# Minibinder mutations against a Bacteroides DUF2867 domain-containing protein

A tryptophan on a helix marks one edge of the site studied here, on a DUF2867 domain-containing protein from Bacteroides. Beside it lies a surface of leucines, phenylalanines and prolines, bordered by charged side chains. The binder was a three-helix protein of 70 residues. All structures and binding effects described here were computed, and none was measured in a laboratory.

Target sequence: MNESLQIRKAGNMISTSVLSRIDPVDFVDTFCCRITAERDIRPADVLITMFTNYPQWVEALMKLRNCLVEPFGLKGGKGPEVAEYHKIISDFAIAHPDMTREEAVFTADDKHLQFYVSAIVRPMEANVKEVTVSTLVQFHNNWGRTYFFFIRPFHSIIVPATLKRALKRMVIN

Starting binder: DEEDKIGLKALFEIAEAAGFDNEEFIKALEEAVELMKKELEEDDDDDTEELKQFYSQLSAMLEKLKKKRS

Predicted structure:
């Protein structure tokens, strides 16, 4: 049995997401994975675990990214505290009562760009669940567009890596 | 992804042209290269060609910086 989690990059698979209603879309990507777990896997917990638990090599990449983007006047940022992640995700759900219970969304907005990260956890057969994480970005200005162009390679490595780690941790327990 | 490869290349070219060589950056690059190498040596996930390509670009940049300092 292969217990190695296989993160698969999907096309623009946000049509089942509340994010499909957001316009304009300046960037979108989607990663998915199937896991087997007897316990309930909540989509909000997927997001929070991804944002708060990194392998050392991913932490090193985040530091490298921050060093490279400082000249643009943008820091990679200190992540919010766990409680703040919970609040932002909960506030979004309250604001979108038609969003399915299978979905959670984290969002952040600054003067250069707004982004959304969605996690959807759909039960399949038996104890198999399909976890889908999508990112949508809206640029407020050309500076945000330029910044994202340069950090996008890091995003493409970091998101699947953190998703894989988060799912491994959640499946064990 | 071809756009990610182009973006990272452009970012490193800008950093190189600006003489970007502070100690914090060099340490972060060294650590990233070492730790990514270790991750790639693990036996799972040959389907992460993006990770291999990203590592190759980081390693090439580190090699350039080491040659400038010698």
């Amino acid at each position: 049995m292969n217990e190695s989690l296989q993160i698969r990059k999907a096309g623009n698979m946000i049509s089942t997401s509340v994010l499909s209603r957001i316009d304009p879309v300046d960037f979108v990507d989607t990663f998915c994975c199937r896991i087997t777990a007897e316990r309930d896997i909540r989509p909000a917990d997927v997001l929070i675990t991804m944002f708060t638990n990194y392998p050392q090599w991913v932490e090193a990449l985040m530091k490298l990214r921050n060093c490279l983007v400082e000249p643009f006047g943008l820091k990679g940022g200190k992540g919010p505290e766990v409680a703040e992640y919970h609040k932002i995700i909960s506030d979004f759900a309250i604001a979108h009562p038609d969003m399915t219970r299978e979905e959670a969304v984290f969002t952040a907005d600054d003067k250069h760009l707004q982004f959304y990260v969605s996690a959807i956890v759909r039960p399949m057969e038996a104890n198999v669940k399909e976890v889908t994480v999508s990112t949508l970005v809206q640029f407020h200005n050309n500076w945000g567009r330029t910044y994202f162009f340069f950090i996008r390679p890091f995003h493409s490595i970091i998101v699947p890596a953190t998703l894989k780690r988060a799912l491994k941790r959640m499946v064990i327990n | 992804d071809e756009e990610d490869k182009i973006g990272l290349k452009a970012l490193f070219e800008i950093a190189e042209a600006a003489g970007f060589d502070n100690e914090e950056f060099i340490k972060a690059l060294e650590e990233a290269v070492e730790l990514m190498k270790k991750e790639l040596e693990e036996d799972d996930d040959d389907d992460t060609e993006e990770l291999k390509q990203f590592y190759s670009q980081l390693s090439a940049m580190l090699e350039k910086l080491k040659k400038k300092r010698s």

Each trial was compared with its parent, the best design up to that point. Target residues are labelled as such, and all others belong to the binder.

## Trial 1: Asp1 to Glu, Ala10 to Leu, Glu50 to Lys

Under this variant, predicted interaction with the target was essentially unaffected, and the starting design remained the parent. Leu10 reached target Phe149, but Glu1 lost the salt bridges to target Lys9 and Arg152. Lys50 lay against target Ile157, near the like charge of target Lys9. Gains and losses may have cancelled.

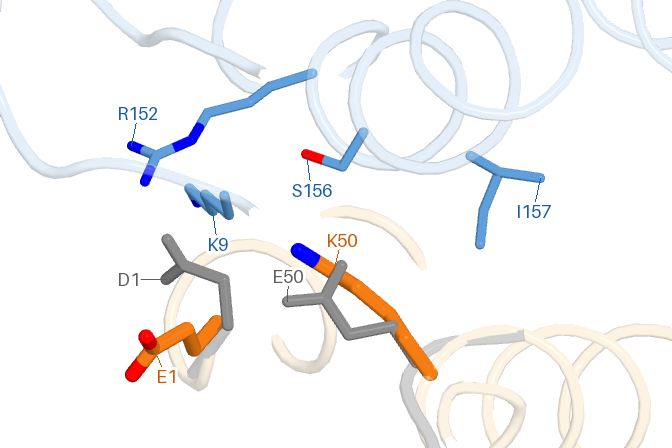
Glu50 to Lys and Asp1 to Glu near target Lys9, Arg152, Ser156 and Ile157, with old side chains gray, new ones orange and target residues blue. Only one of the repeated predictions is pictured each time, with dashes for its possible hydrogen bonds; the text follows the consensus of the predictions, so the two can differ.

## Trial 2: Ile14 to Met, Phe25 to Leu, Ala32 to Val

As modelled, these mutations appeared to leave binding about the same, and were set aside. Met14 added target Phe72, and Val32 extended from target Ala60 to Leu61 and Leu64. Possibly offsetting this, Leu25 lost target Leu64 and Met36 lost target Leu61.

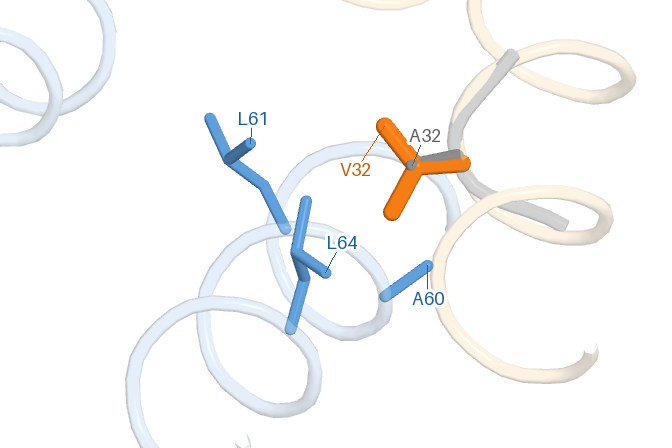
Ala32 to Val beside target Ala60, Leu61 and Leu64.

## Trial 3: Ile14 to Glu, Glu31 to Asn, Leu51 to Phe, Leu58 to Tyr

When this set was modelled, the complex was greatly destabilized, and the parent was kept. The binder could not be placed reliably, so no new contacts could be read. A charge facing target Phe150, or a bulky ring replacing Leu58 against target Leu64, may have disrupted the packing.

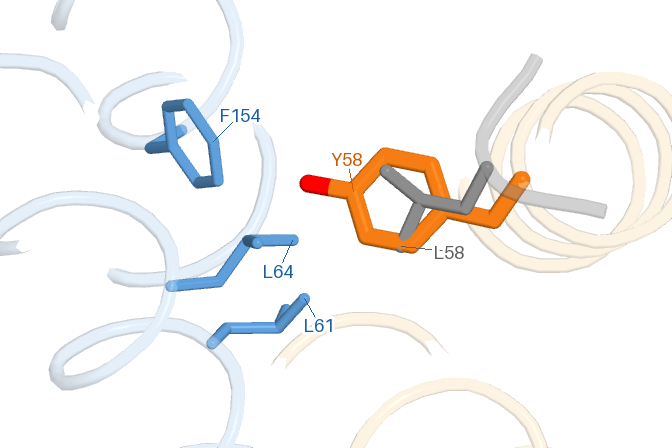
Leu58 to Tyr with target Leu61, Leu64 and Phe154.

## Trial 4: Glu3 to Trp, Asp4 to Ala, Leu8 to Trp, Leu35 to Trp

After these mutations, the binder was predicted to hold on far more loosely than the parent, which was retained. Both acids had paired with target Arg152, and Asp4 had hydrogen-bonded to target Ser156. Trp3 offered only packing, while Trp8 and Trp35 reached no new partners. The lost polar bonds were a plausible cause.

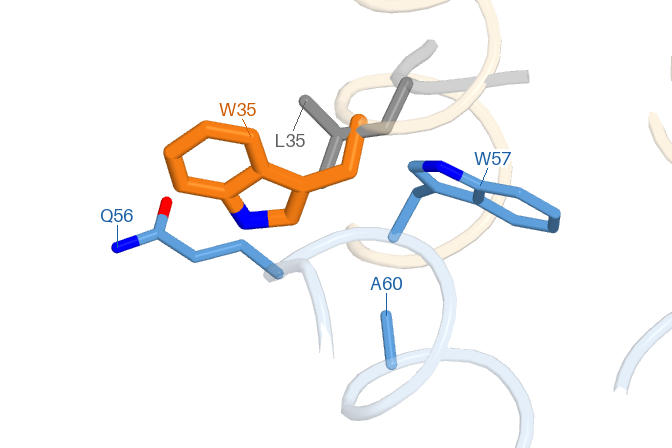
Leu35 to Trp beside target Gln56, Trp57 and Ala60.

## Trial 5: Ile6 to Val, Ala32 to Pro, Leu51 to Gln

Incorporating these mutations scarcely altered predicted affinity, so the parent stood. Val6 only grazed target Phe149, and Gln51 kept leucine's partners, target Trp57 and Ile157. Pro32 added target Leu61 and Leu64, although proline tends to strain helices, while Phe25 and Ala28 lost target Leu64.

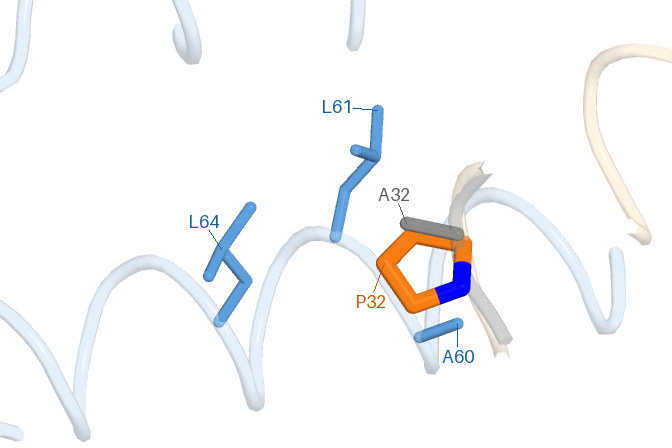
Ala32 to Pro beside target Ala60, Leu61 and Leu64.

## Trial 6: Glu3 to Val, Phe25 to Tyr, Ala32 to Leu, Asp45 to Asn

This variant gave a large predicted affinity loss and was discarded. Val3 and Asn45 could not maintain salt bridges to target Arg152 and Lys164, respectively, while Tyr25 kept its partners. Leu32 touched the same residues as valine had, but Phe54 lost target Pro153 and Phe154, perhaps because extra bulk shifted the helices.

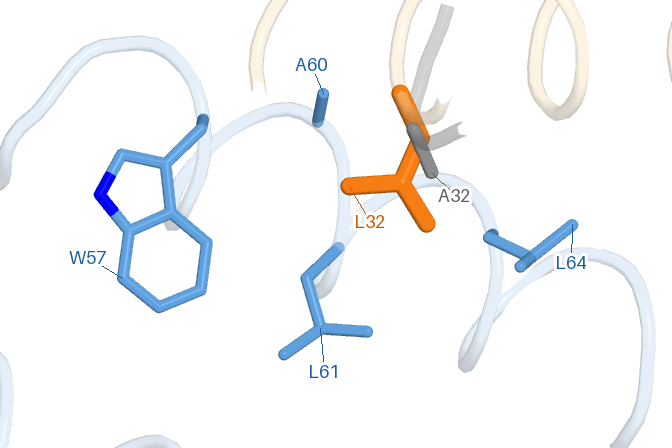
Ala32 to Leu beside target Trp57, Ala60, Leu61 and Leu64.

## Trial 7: Glu24 to Ala, Ala28 to Val, Leu51 to Glu, Phe54 to Leu

Predicted interaction was disfavoured under this variant, leaving the parent in place. Val28 picked up target Cys67 as Ala24 released it. Leu54 lacked the ring's reach to target Pro153 and Phe154, and charged Glu51 lost target Ile157, suggesting poorer coverage of this nonpolar patch.

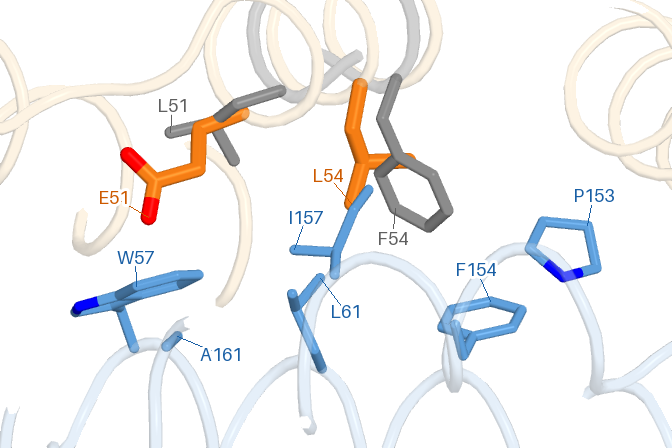
Phe54 to Leu and Leu51 to Glu near target Trp57, Leu61, Pro153, Phe154 and Ile157.

## Trial 8: Ile14 to Thr, Glu24 to Phe, Asp45 to Tyr, Phe54 to Tyr

In the model, this combination appeared to impair binding severely, and it was dropped. Phe24 still met target Cys67, but Thr14 lost target Phe150 and Tyr45 lost target Lys164. Tyr54 retained only target Ile157, possibly because its hydroxyl suited the nonpolar pocket poorly.

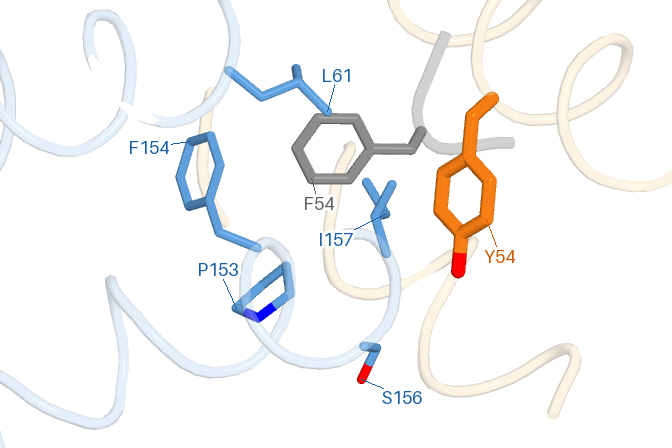
Phe54 to Tyr near target Leu61, Pro153, Phe154, Ser156 and Ile157.

## Trial 9: Phe25 to Met, Leu29 to Met, Leu51 to Trp, Phe54 to Trp

When these mutations were modelled, the complex was destabilized, so they were not adopted. Met29 and both tryptophans kept the earlier partners, and Trp54 added a hydrogen bond to the backbone of target Pro153. Met25 and Leu58 lost target Leu64, but the contacts did not clearly explain the decline.

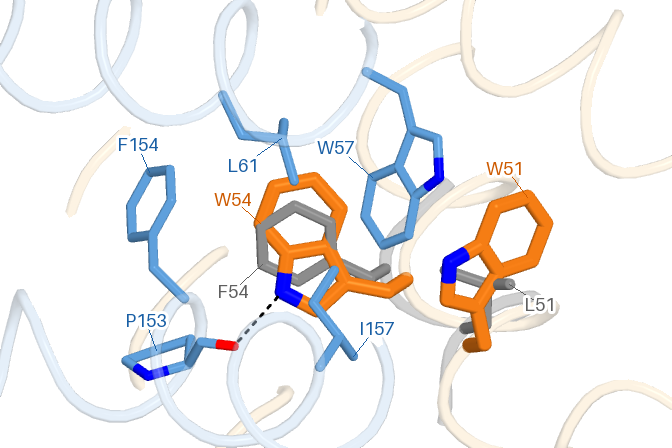
Phe54 to Trp and Leu51 to Trp near target Trp57, Leu61, Pro153, Phe154 and Ile157.

## Trial 10: Gly7 to Ala, Phe20 to Gln, Ala28 to Leu

After these mutations, the binder was predicted to hold on more tightly, and it became the new parent. Ala7 rested on target Phe149 and Pro153, which glycine had only brushed; alanine also favours helix formation. Leu28 kept target Lys63 and traded target Leu64 for Cys67, while Gln20 gave up packing on target Cys67 and Leu68 but kept Pro71. Closer packing at position 7 may have helped, although no mutation was tested alone.

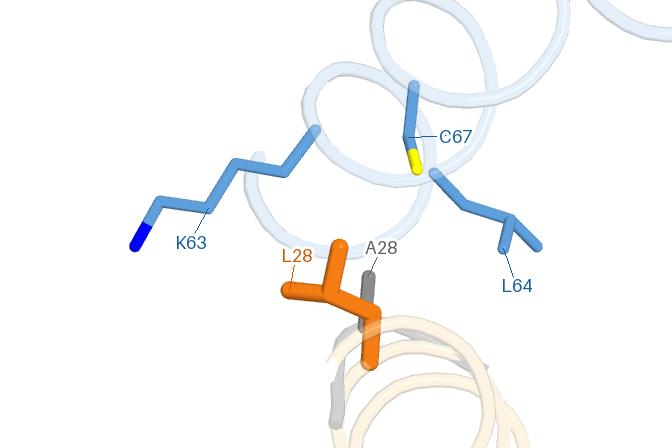
Ala28 to Leu beside target Lys63, Leu64 and Cys67.

## Trial 11: Glu24 to Lys, Phe25 to Leu, Ala32 to Val, Asp45 to Gly

Incorporating this set boosted predicted affinity, and it was carried forward as the parent. Where Glu24 had lacked a stable partner, Lys24 met target Cys67 and formed a salt bridge with target Glu70. Leu25 lost target Leu64, while Val32 gained it along with target Leu61. Gly45 gave up the bridge to target Lys164, which paired with Asp43 and Asp47 in this design. Since Leu25 and Val32 had brought no net gain in trial 2, the new charge pair was a plausible but unproven contributor.

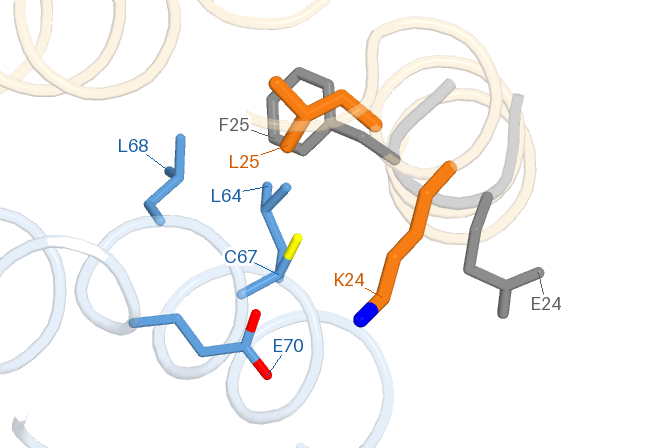
Phe25 to Leu and Glu24 to Lys near target Leu64, Cys67, Leu68 and Glu70.

## Trial 12: Ile14 to Leu, Glu16 to Val, Ser59 to Lys

This variant showed predicted affinity parity and was not kept. Leu14 held target Phe150 but lost target Phe72, which Ala18 picked up. Positions 16 and 59 made no lasting target contact before or after, consistent with little effect.

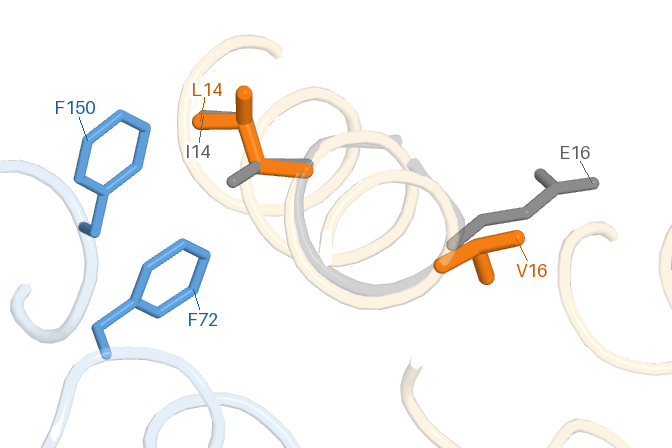
Ile14 to Leu and Glu16 to Val, with target Phe72 and Phe150.

## Trial 13: Ala18 to Tyr, Leu35 to Lys, Asp43 to Trp, Asp44 to Met

Under this variant, predicted interaction was disfavoured, and the parent stayed. Tyr18 lost target Pro71, Lys35 brought a charge beside target Trp57, and Met44 remained unengaged. Trp43 replaced a salt bridge to target Lys164 with packing, and Asp47 lost target Gln6 and Ile7, suggesting a less well anchored loop.

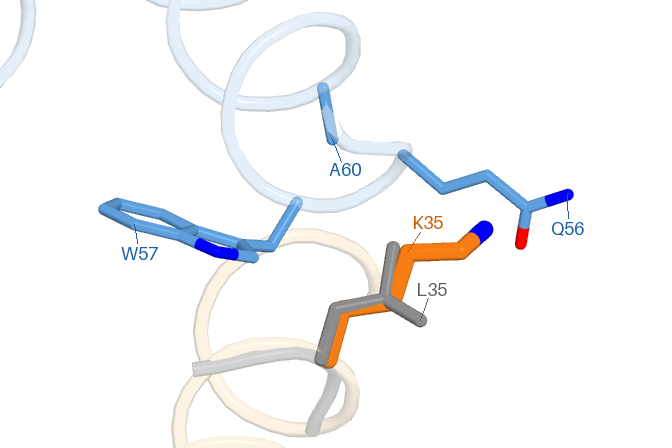
Leu35 to Lys beside target Gln56, Trp57 and Ala60.

## Trial 14: Ala10 to Ile, Gln20 to His, Lys24 to Tyr, Met36 to Asp

As modelled, these mutations appeared to impair binding greatly, and none was retained. Ile10 gained packing on target Phe150 as Ile14 lost it. His20 lacked the parent's hydrogen bond to the backbone of target Cys67, Tyr24 lost the bridge to target Glu70, and Asp36 placed a charge against target Trp57. Any of these losses or mismatches could have contributed.

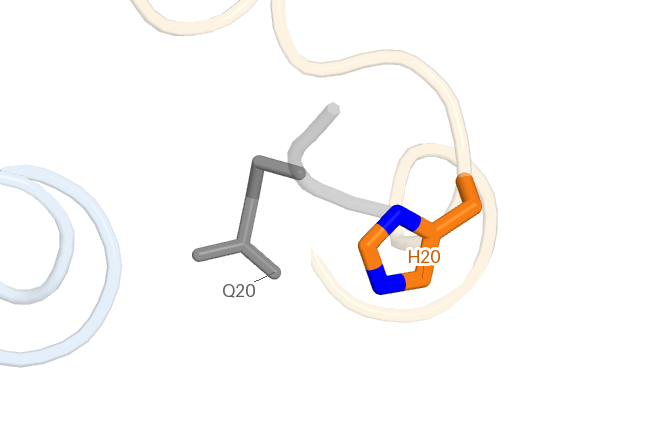
Gln20 to His, with the old binder laid onto the new pose and no target residue near enough to be drawn.

## Trial 15: Asp4 to Glu, Ala10 to Leu, Glu50 to Met

When this set was modelled, the complex was largely unaffected, and the parent remained. Glu4 preserved aspartate's bonds to target Arg152 and Ser156, suggesting that either acid fitted. Leu10 only skimmed target Phe149 and Phe150, and Met50 exchanged target Ile157 for Ser156.

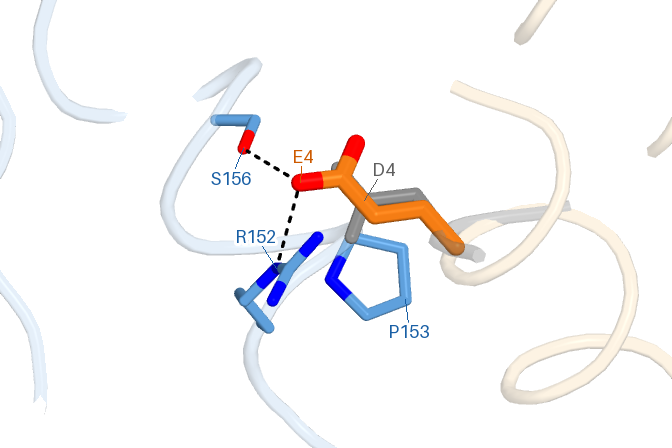
Asp4 to Glu beside target Arg152, Pro153 and Ser156.

## Trial 16: Asp4 to Glu, Val33 to Ile, Glu50 to Met

After these mutations, the binder was predicted to hold on about as tightly as the parent, which was kept. Glu4 again preserved the polar bonds, and position 33 stayed out of contact. Met50 touched target Ser156 as well as Ile157, without evident benefit.

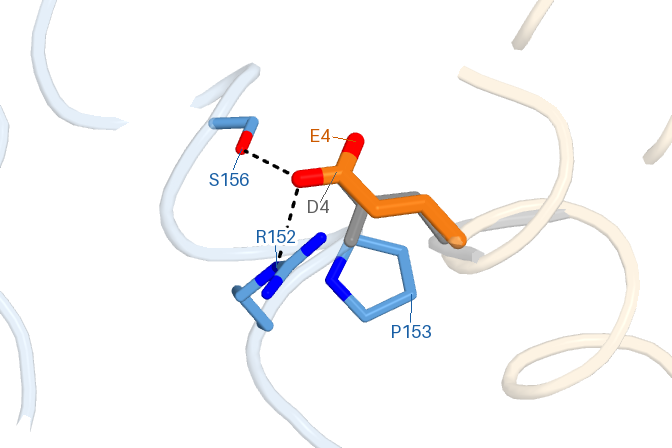
Asp4 to Glu with target Arg152, Pro153 and Ser156.

## Trial 17: Asp4 to Arg, Leu29 to Tyr, Phe54 to Val

Incorporating these mutations sharply reduced predicted affinity, and they were rejected. Arg4 lost the bonds to target Arg152 and Ser156, and probably met charge repulsion. Tyr29 stayed on target Leu64, but Val54 kept only target Ile157, presumably leaving the pocket underfilled.

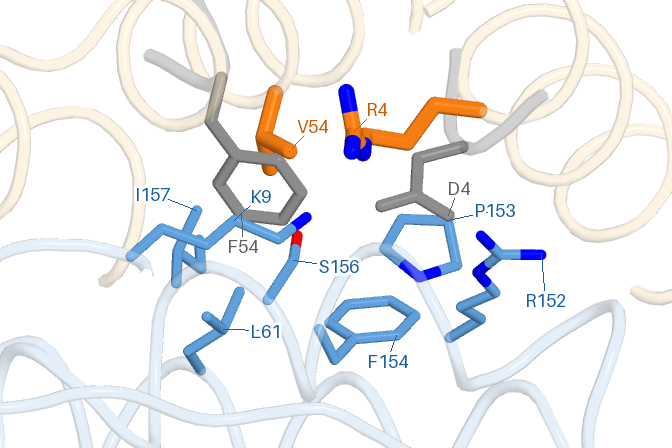
Asp4 to Arg and Phe54 to Val near target Leu61, Arg152, Pro153, Phe154, Ser156 and Ile157.

## The final design and the target's preferences

The best design came from trial 11 and combined its mutations with those of trial 10. It was predicted to bind far better than the start, with a confidently modelled interface.

Final binder: DEEDKIALKALFEIAEAAGQDNEKLIKLLEEVVELMKKELEEDDGDDTEELKQFYSQLSAMLEKLKKKRS

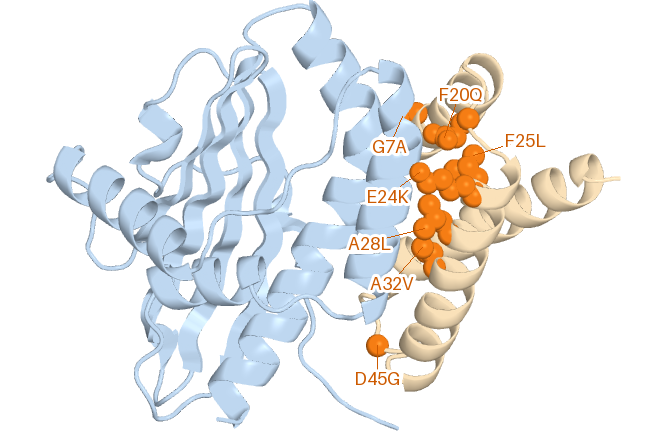
The final complex, with the target pale blue, the binder pale orange and side chains that differ from the start as orange spheres.

The predictions favoured a nonpolar core. Leu8, Leu11 and Ile14 covered the region around target Phe72, Phe150 and Phe154, with small Ala7 against target Pro153. Leu25, Leu28, Leu29 and Val32 followed the target helix from Ala60 to Leu68, and Leu35 and Met36 met target Trp57. Phe54 spanned target Leu61, Pro153, Phe154 and Ile157, and every variant replacing it fared worse.

At the rim, the predictions favoured complementary polar groups: acids at positions 3 and 4 for target Arg152, Gln20 for the backbone of target Cys67, Lys24 for target Glu70, and loop aspartates for target Lys164. They disfavoured variants that removed the acid at position 3 or 4, placed charges against the nonpolar core, or introduced larger aromatics into it. Because mutations were always made in groups, these preferences remained inferences.